Recognition of toxin YoeB by a helical minibinder

A phenylalanine projects from a helix of toxin YoeB from Balneolaceae, offering its ring to a 94-residue minibinder. A leucine and a second phenylalanine extend this nonpolar surface, and charged side chains border it.

The target sequence is MALNVLWTQSAQTDRIRLYRFWNKKTGDKDYSRTIHQLIEDKLFQTRLFPDCGLETERKDVRYHLIEKQYKLFYSVRNESIIILRLSGTWND

The starting binder is SNKKIRKTAFSYLNNEDRDILLELVDEHKDKIEEAEKRFKKNKKLRKQLIKAVSDGDDKKIDELVEQALEELGLKEIFKGKKNPAKALIILMLV

Every structure and outcome described here comes from computation, and none from measurement.

The projecting ring is target Phe44, met at the start by binder Phe10, Leu13, Arg18, Leu21 and Leu22. Target Leu48 lies a turn further along the helix, and Phe49 sits in the loop beyond. Each candidate is made from the running best, initially the starting binder, and compared with it.

The first candidate changes Val94 to Thr at the binder's tail, where valine only grazes target Gln45. The computed effect on binding is negative, and valine stays. The variant cannot be placed on the target with confidence, so its contacts offer no explanation.

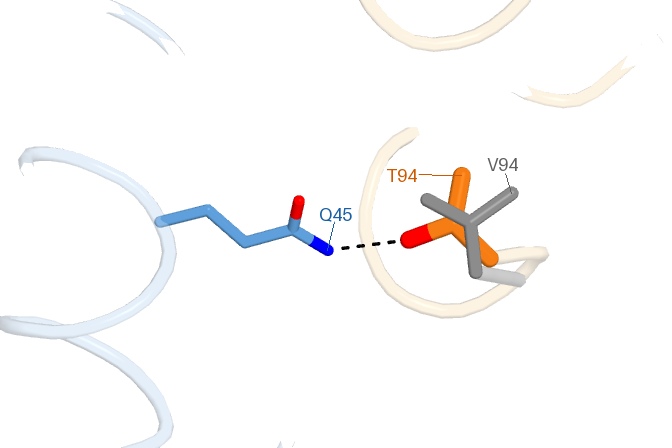
Val94 to Thr beside target Gln45, with the old side chain gray, the new one orange and target residues blue, as in all the close-ups. These views use one predicted model apiece and draw its polar contacts as dashes; the description keeps to bonds found in a majority of the models.

In the binder's first helix, Arg6 lies against target Lys42 and donates a hydrogen bond to Gln45. The next candidate changes Arg6 to Phe. In predicted binding it is greatly improved, and it becomes the running best. The ring rests on target Asp41, Lys42 and Gln45. It probably helps both by removing a repulsion between positive charges and by covering the carbon portions of these polar side chains.

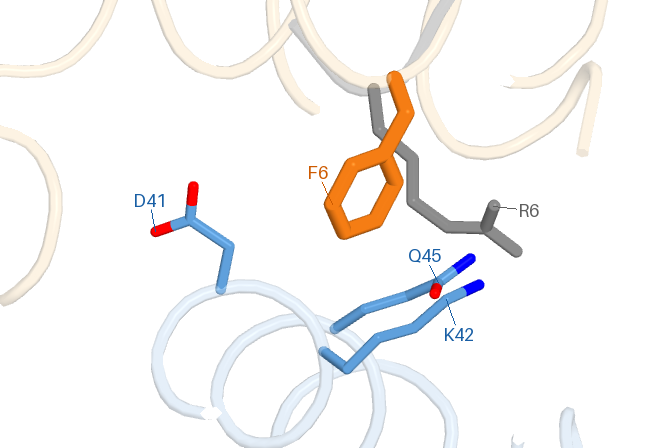
Arg6 to Phe, with target Asp41, Lys42 and Gln45.

One turn along, Phe10 to Met replaces a binder ring that contacts target Asp41 and Phe44. Predicted binding worsens, and phenylalanine is kept. Methionine reaches the same residues, and binder Leu22 now meets target Leu48, but a flexible chain may cover this surface less well than a flat ring.

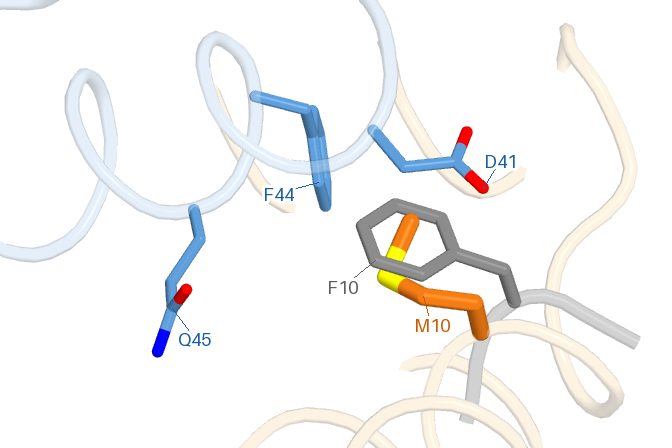
Phe10 to Met, with target Asp41, Phe44 and Gln45.

Leu22 to Met alters the binder's second helix, where leucine touches target Ala2, Phe44 and Arg47. The prediction is binding about unchanged relative to the running best, which keeps leucine. Methionine retains those partners and adds target Leu48, while binder Leu13 leaves target Phe44. The gain and loss may offset each other.

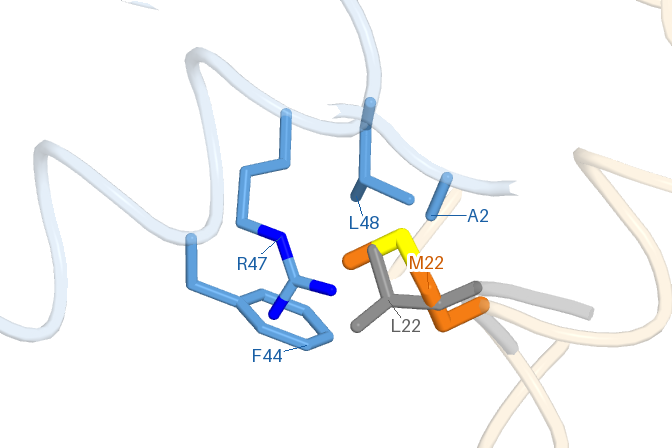
Leu22 to Met, with target Ala2, Phe44, Arg47 and Leu48.

The neighboring binder residue, Leu21, sits against target Phe44 and Leu48. With Leu21 to Phe, the binder is expected to bind far less avidly, and the change is dropped. No reliable bound arrangement emerges. The ring may be too bulky here, though there are no dependable contacts to show it.

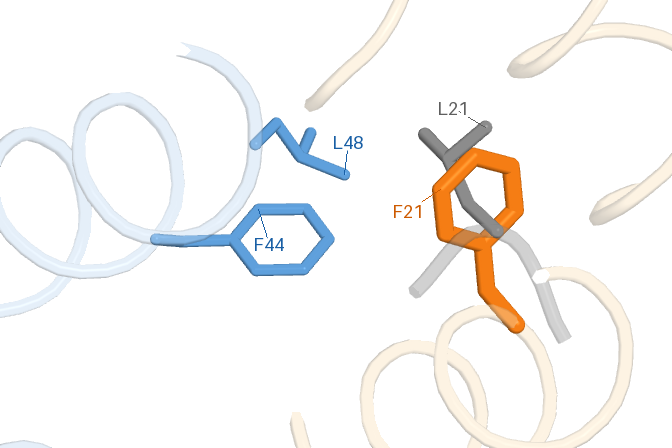
Leu21 to Phe, with target Phe44 and Leu48.

The next candidate pairs Asp26 to Ser with Met92 to Ile. Binder Asp26 touches target Met1 and Ala2 and forms a hydrogen bond to the Met1 backbone, while Met92, in the binder's seventh helix, rests on target Phe49. The pair is of interest because it severely impairs modelled binding, and neither change is kept. Serine preserves the Met1 contacts but loses Ala2, isoleucine still meets Phe49, and binder Leu22 gains target Leu48. Either serine's shorter reach or isoleucine's branched shape could be responsible.

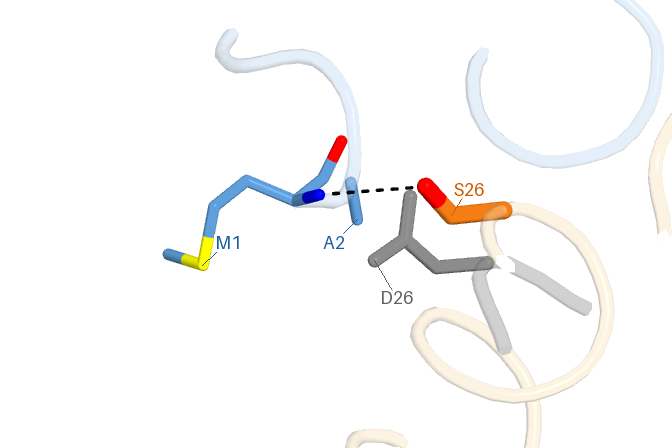
Asp26 to Ser, with target Met1 and Ala2.

Phe10 to Tyr comes together with Leu88 to Trp. The original binder ring contacts target Asp41 and Phe44, and the leucine contacts target Phe49. Computed against the running best, binding is essentially flat, and the pair is set aside. Both new residues keep those partners, and tyrosine adds a hydrogen bond to the Asp41 backbone. Binder Leu22 and Leu91 gain target Leu48 and Phe49 respectively, but binder Phe6 leaves target Asp41 and Lys42, and binder Leu21 leaves target Phe44. The larger rings appear to redistribute packing without improving it.

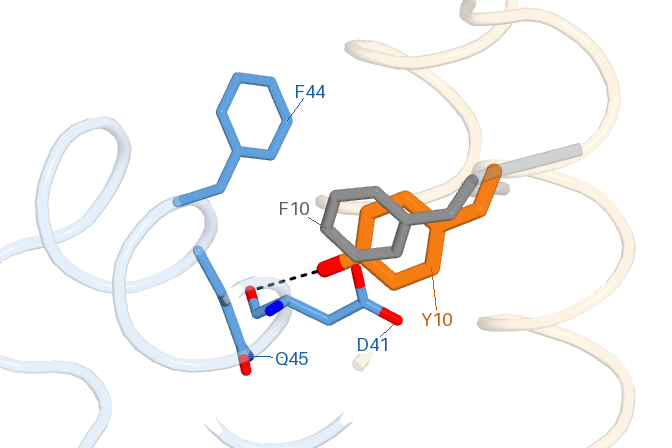
Phe10 to Tyr, with target Asp41, Phe44 and Gln45.

Glu36 to Arg reverses a charge in the binder's third helix, where glutamate lies against target Phe49. This variant is improved in predicted binding and becomes the running best. Arginine keeps the Phe49 contact and forms a salt bridge with target Asp51. Glutamate sat close to that aspartate in the starting complex, so the likely benefit is an attractive charge in place of a repulsive one.

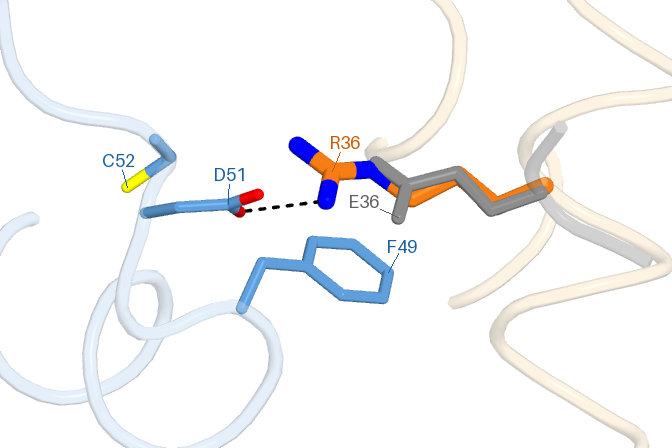
Glu36 to Arg, with target Phe49, Asp51 and Cys52.

Another candidate combines Lys3 to Arg with Glu33 to Lys. Binder Lys3 forms a salt bridge with target Glu67, whereas binder Glu33 has no lasting partner on the target. Predicted binding improves, and both changes are carried forward. Arg3 keeps the bridge and also reaches target Leu38, while Lys33 takes over the bridge to target Asp51 from binder Arg36. Binder Ile32 now meets target Phe49, and binder Leu91 touches target Phe44 and makes a backbone hydrogen bond to Gln45. Binder Phe6 loses target Lys42. Added packing and better charge matching may both contribute, but neither change can be credited alone.

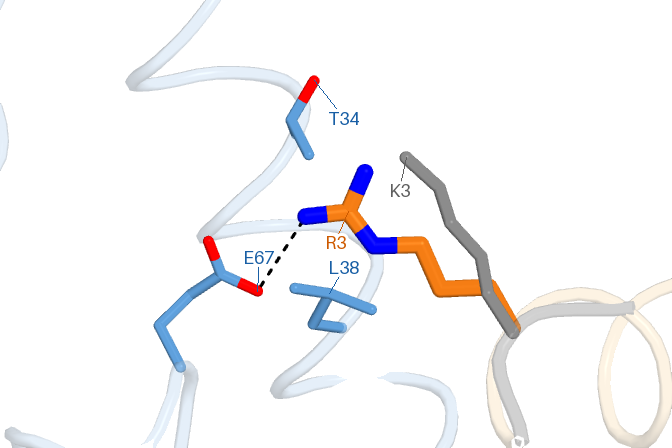
Lys3 to Arg, with the old binder laid onto the new pose beside target Thr34, Leu38 and Glu67.

Leu88 to Phe puts a ring where the binder's leucine contacts target Phe49. The computed verdict is binding much weakened relative to the running best, so leucine remains. The ring still meets Phe49, and binder Phe6 and Leu22 gain contacts, but binder Arg3 loses target Leu38 and binder Lys33 loses its bridge to target Asp51. The interface may have shifted unfavorably. Size alone is a doubtful explanation, since the larger tryptophan was tolerated alongside Tyr10 in an earlier binder.

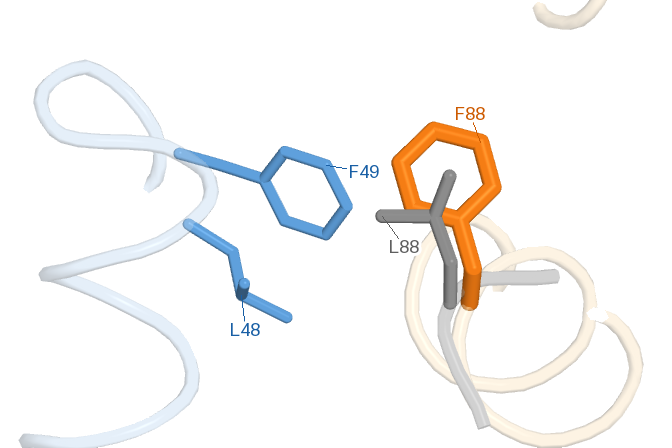
Leu88 to Phe, with target Leu48 and Phe49.

Leu22 to Trp is tried with Val94 to His. In the running best, Leu22 touches target Phe44 and Arg47, and Val94 brushes target Gln45. With these changes the binder is predicted to hold the target far less avidly, and both are discarded. Tryptophan adds target Met1 and Leu3, while histidine only skims target Lys42 and Gln45. Among other shifts, binder Arg18 gains a bridge to target Asp41, but binder Arg3 and Leu13 lose packing and Asp26 loses its hydrogen bond to target Met1. The indole may crowd the target's amino terminus, although histidine could also be at fault.

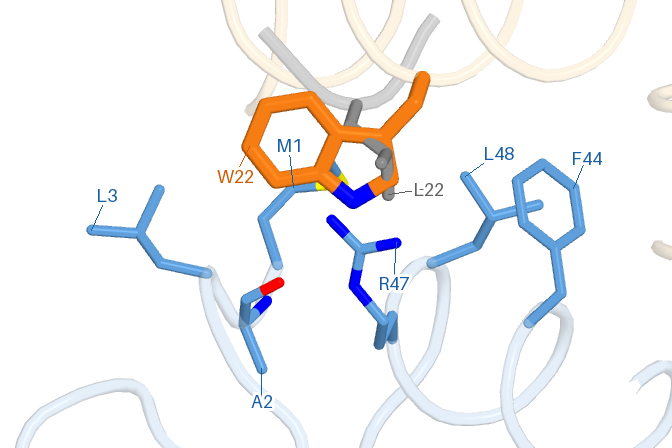
Leu22 to Trp, with target Met1, Ala2, Leu3, Phe44, Arg47 and Leu48.

Lys33 to Tyr replaces the binder's salt-bridge partner for target Asp51. The change is instructive in that it impairs predicted binding, and lysine stays. Tyrosine lies on target Phe49 and forms a hydrogen bond to the Leu48 backbone. Binder Phe6 and Leu22 gain contacts, while Ile32, Arg36 and Leu91 give some up. The new interactions apparently do not repay these losses and that of the charge pair.

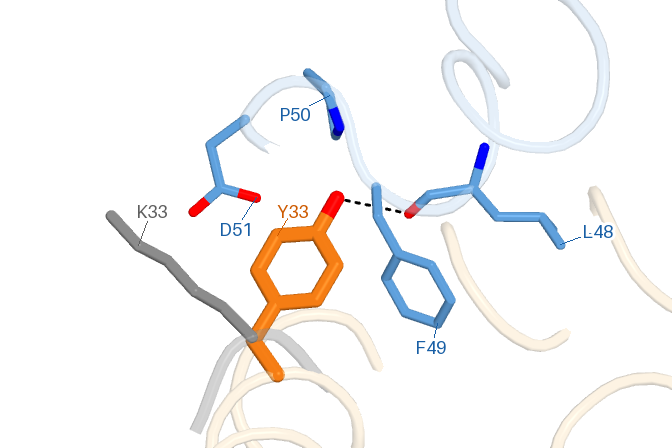
Lys33 to Tyr, with target Leu48, Phe49, Pro50 and Asp51.

Leu21 to Gln and Leu22 to Asn together put amides in the binder's second helix. Both leucines contact target Phe44, with the first also on Leu48 and the second on Arg47. The computed result is strongly negative for binding, and the leucines are retained. Gln21 touches only target Leu48 and Asn22 only target Ala2. Despite new contacts elsewhere, binder Arg3 also loses target Leu38 and Glu67. Amides are costly to remove from water and probably make a poor cover for the Phe44 ring.

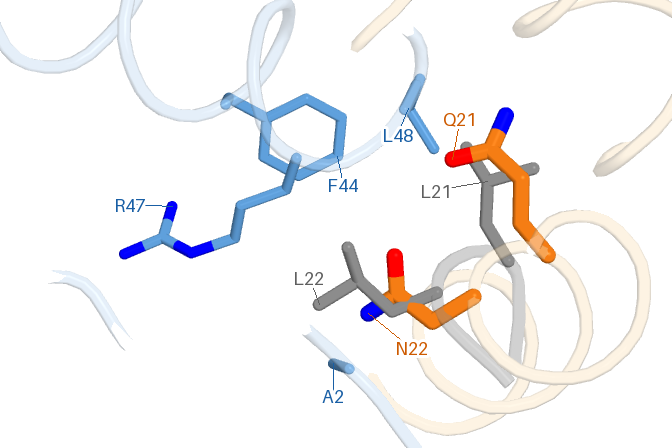
Leu21 to Gln and Leu22 to Asn, with target Ala2, Phe44, Arg47 and Leu48.

Leu91 to Phe enlarges a binder residue that touches target Phe44 and makes a backbone hydrogen bond to Gln45. In modelled binding the variant is about the same, and it is not adopted. The ring keeps these interactions and extends to target Leu48 and Phe49. There seems to be room for it, though the extra contact brings no evident benefit.

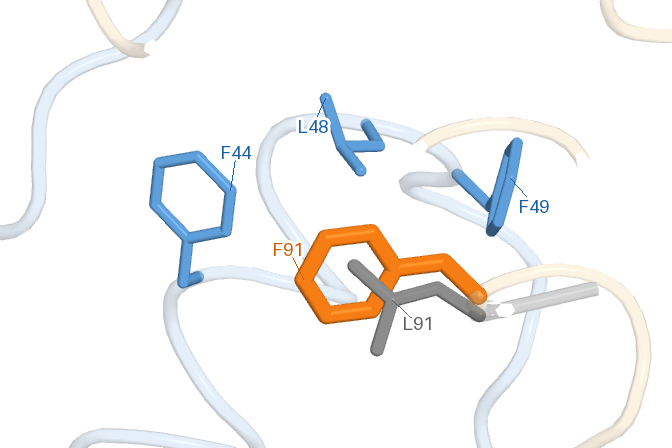
Leu91 to Phe, with target Phe44, Leu48 and Phe49.

Leu21 to Phe is now made in the binder carrying Arg3, Lys33 and Arg36, where leucine still rests on target Phe44 and Leu48. Predicted binding worsens sharply, and leucine stays. This time the ring can be placed, and it meets the same partners. Binder Leu91 and Val94 gain packing, but binder Ile32 leaves target Phe49, binder Arg36 leaves target Cys52, and Leu91 loses its hydrogen bond. Two poor results in different backgrounds suggest a space suited to leucine's shape.

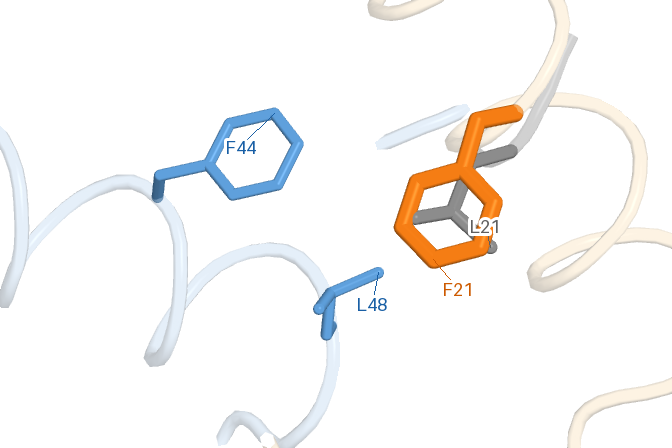
Leu21 to Phe in the later binder, with target Phe44 and Leu48.

Leu91 to Tyr is combined with Met92 to Phe. Binder Leu91 engages target Phe44 and Gln45, and binder Met92 lies on target Phe49. The prediction is weakened binding relative to the running best, and neither change is kept. Tyrosine forms a hydrogen bond to Gln45 and touches Phe49 but leaves Phe44, while Phe92 finds no steady partner. Binder Phe6, Phe10 and Arg18 gain contacts as Asp26 and Arg36 lose them. Disturbed packing around target Phe49 is a plausible cause, though the two changes cannot be separated.

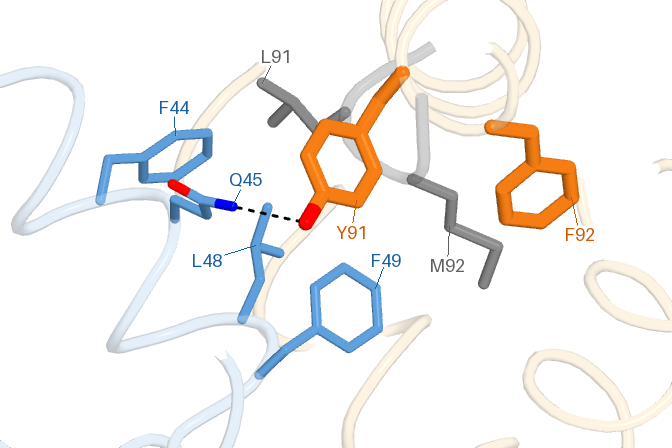
Leu91 to Tyr and Met92 to Phe, with target Phe44, Gln45, Leu48 and Phe49.

Binder Arg18 leans on target Phe44 in the running best. With Arg18 to Lys, the binder is expected to bind much as before, and arginine remains. Lysine makes the same contact, presumably because either residue can lay its hydrocarbon stem against the ring.

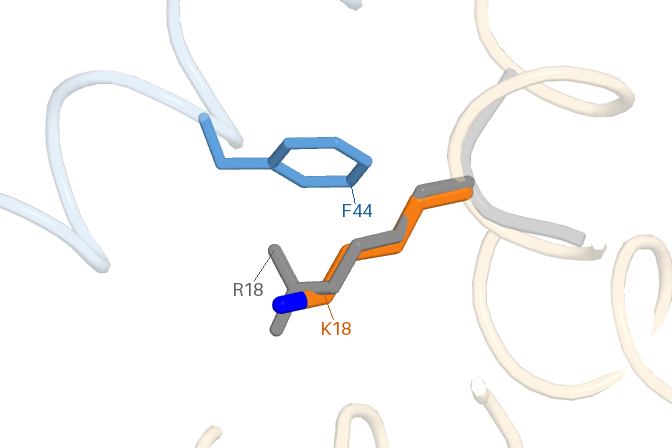
Arg18 to Lys, with target Phe44.

Phe6 to Leu replaces the binder ring that now covers target Asp41 and Gln45. This change merits attention because it impairs computed binding, and phenylalanine is kept. Leucine makes only glancing contact with target Lys42 and Gln45, and binder Leu13 and Leu91 both leave target Phe44. Since leucine is also uncharged, the earlier gain here probably owes something to the ring itself, beyond the removal of arginine's charge.

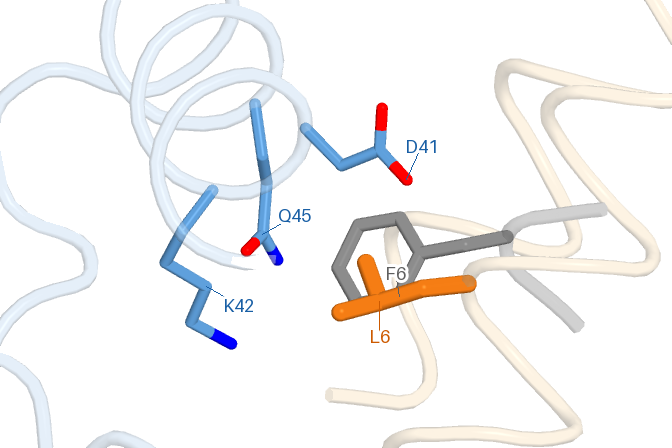
Phe6 to Leu, with target Asp41, Lys42 and Gln45.

The best design overall carries Lys3 to Arg, Arg6 to Phe, Glu33 to Lys and Glu36 to Arg. Its predicted binding is far better than that of the starting binder, and its interface is modelled with confidence.

Its sequence is SNRKIFKTAFSYLNNEDRDILLELVDEHKDKIKEARKRFKKNKKLRKQLIKAVSDGDDKKIDELVEQALEELGLKEIFKGKKNPAKALIILMLV

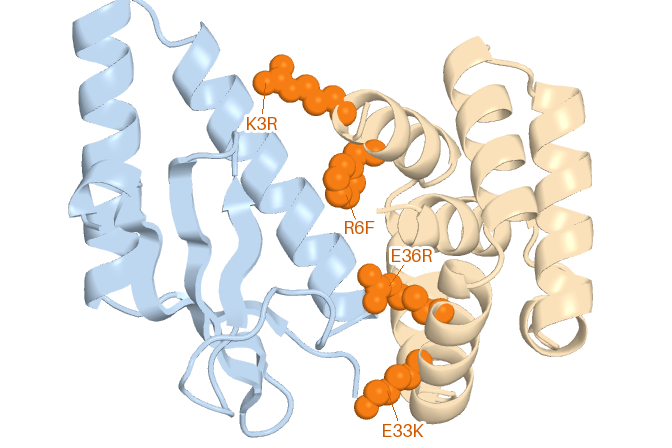
The whole final complex, with the target pale blue, the binder pale orange and the side chains that differ from the start as orange spheres.

Against this target, the predictions favor a closely fitted nonpolar center. Binder Phe10, Leu13, Leu21, Leu22 and Leu91 surround target Phe44, binder Leu21 and Val25 cover target Leu48, and binder Ile32, Leu88 and Met92 meet target Phe49. In the binder, aromatic rings suit positions 6 and 10, and leucine suits 21 and 88. Methionine at 22, phenylalanine at 91 and lysine at 18 are tolerated without gain. At the rim, the favored binder offers positive side chains, at position 3 toward target Glu67 and at 33 and 36 near target Asp51.

The predictions disfavor arginine at binder position 6 beside target Lys42, leucine at 6 or methionine at 10 in place of a ring, phenylalanine at 21 or 88, tyrosine at 33 and threonine at 94. They also disfavor amides at 21 and 22 together, and the pairs Ser26 with Ile92, Trp22 with His94, and Tyr91 with Phe92. A larger side chain that touches more of the target is no sure improvement, especially when existing packing or charge pairs give way to it.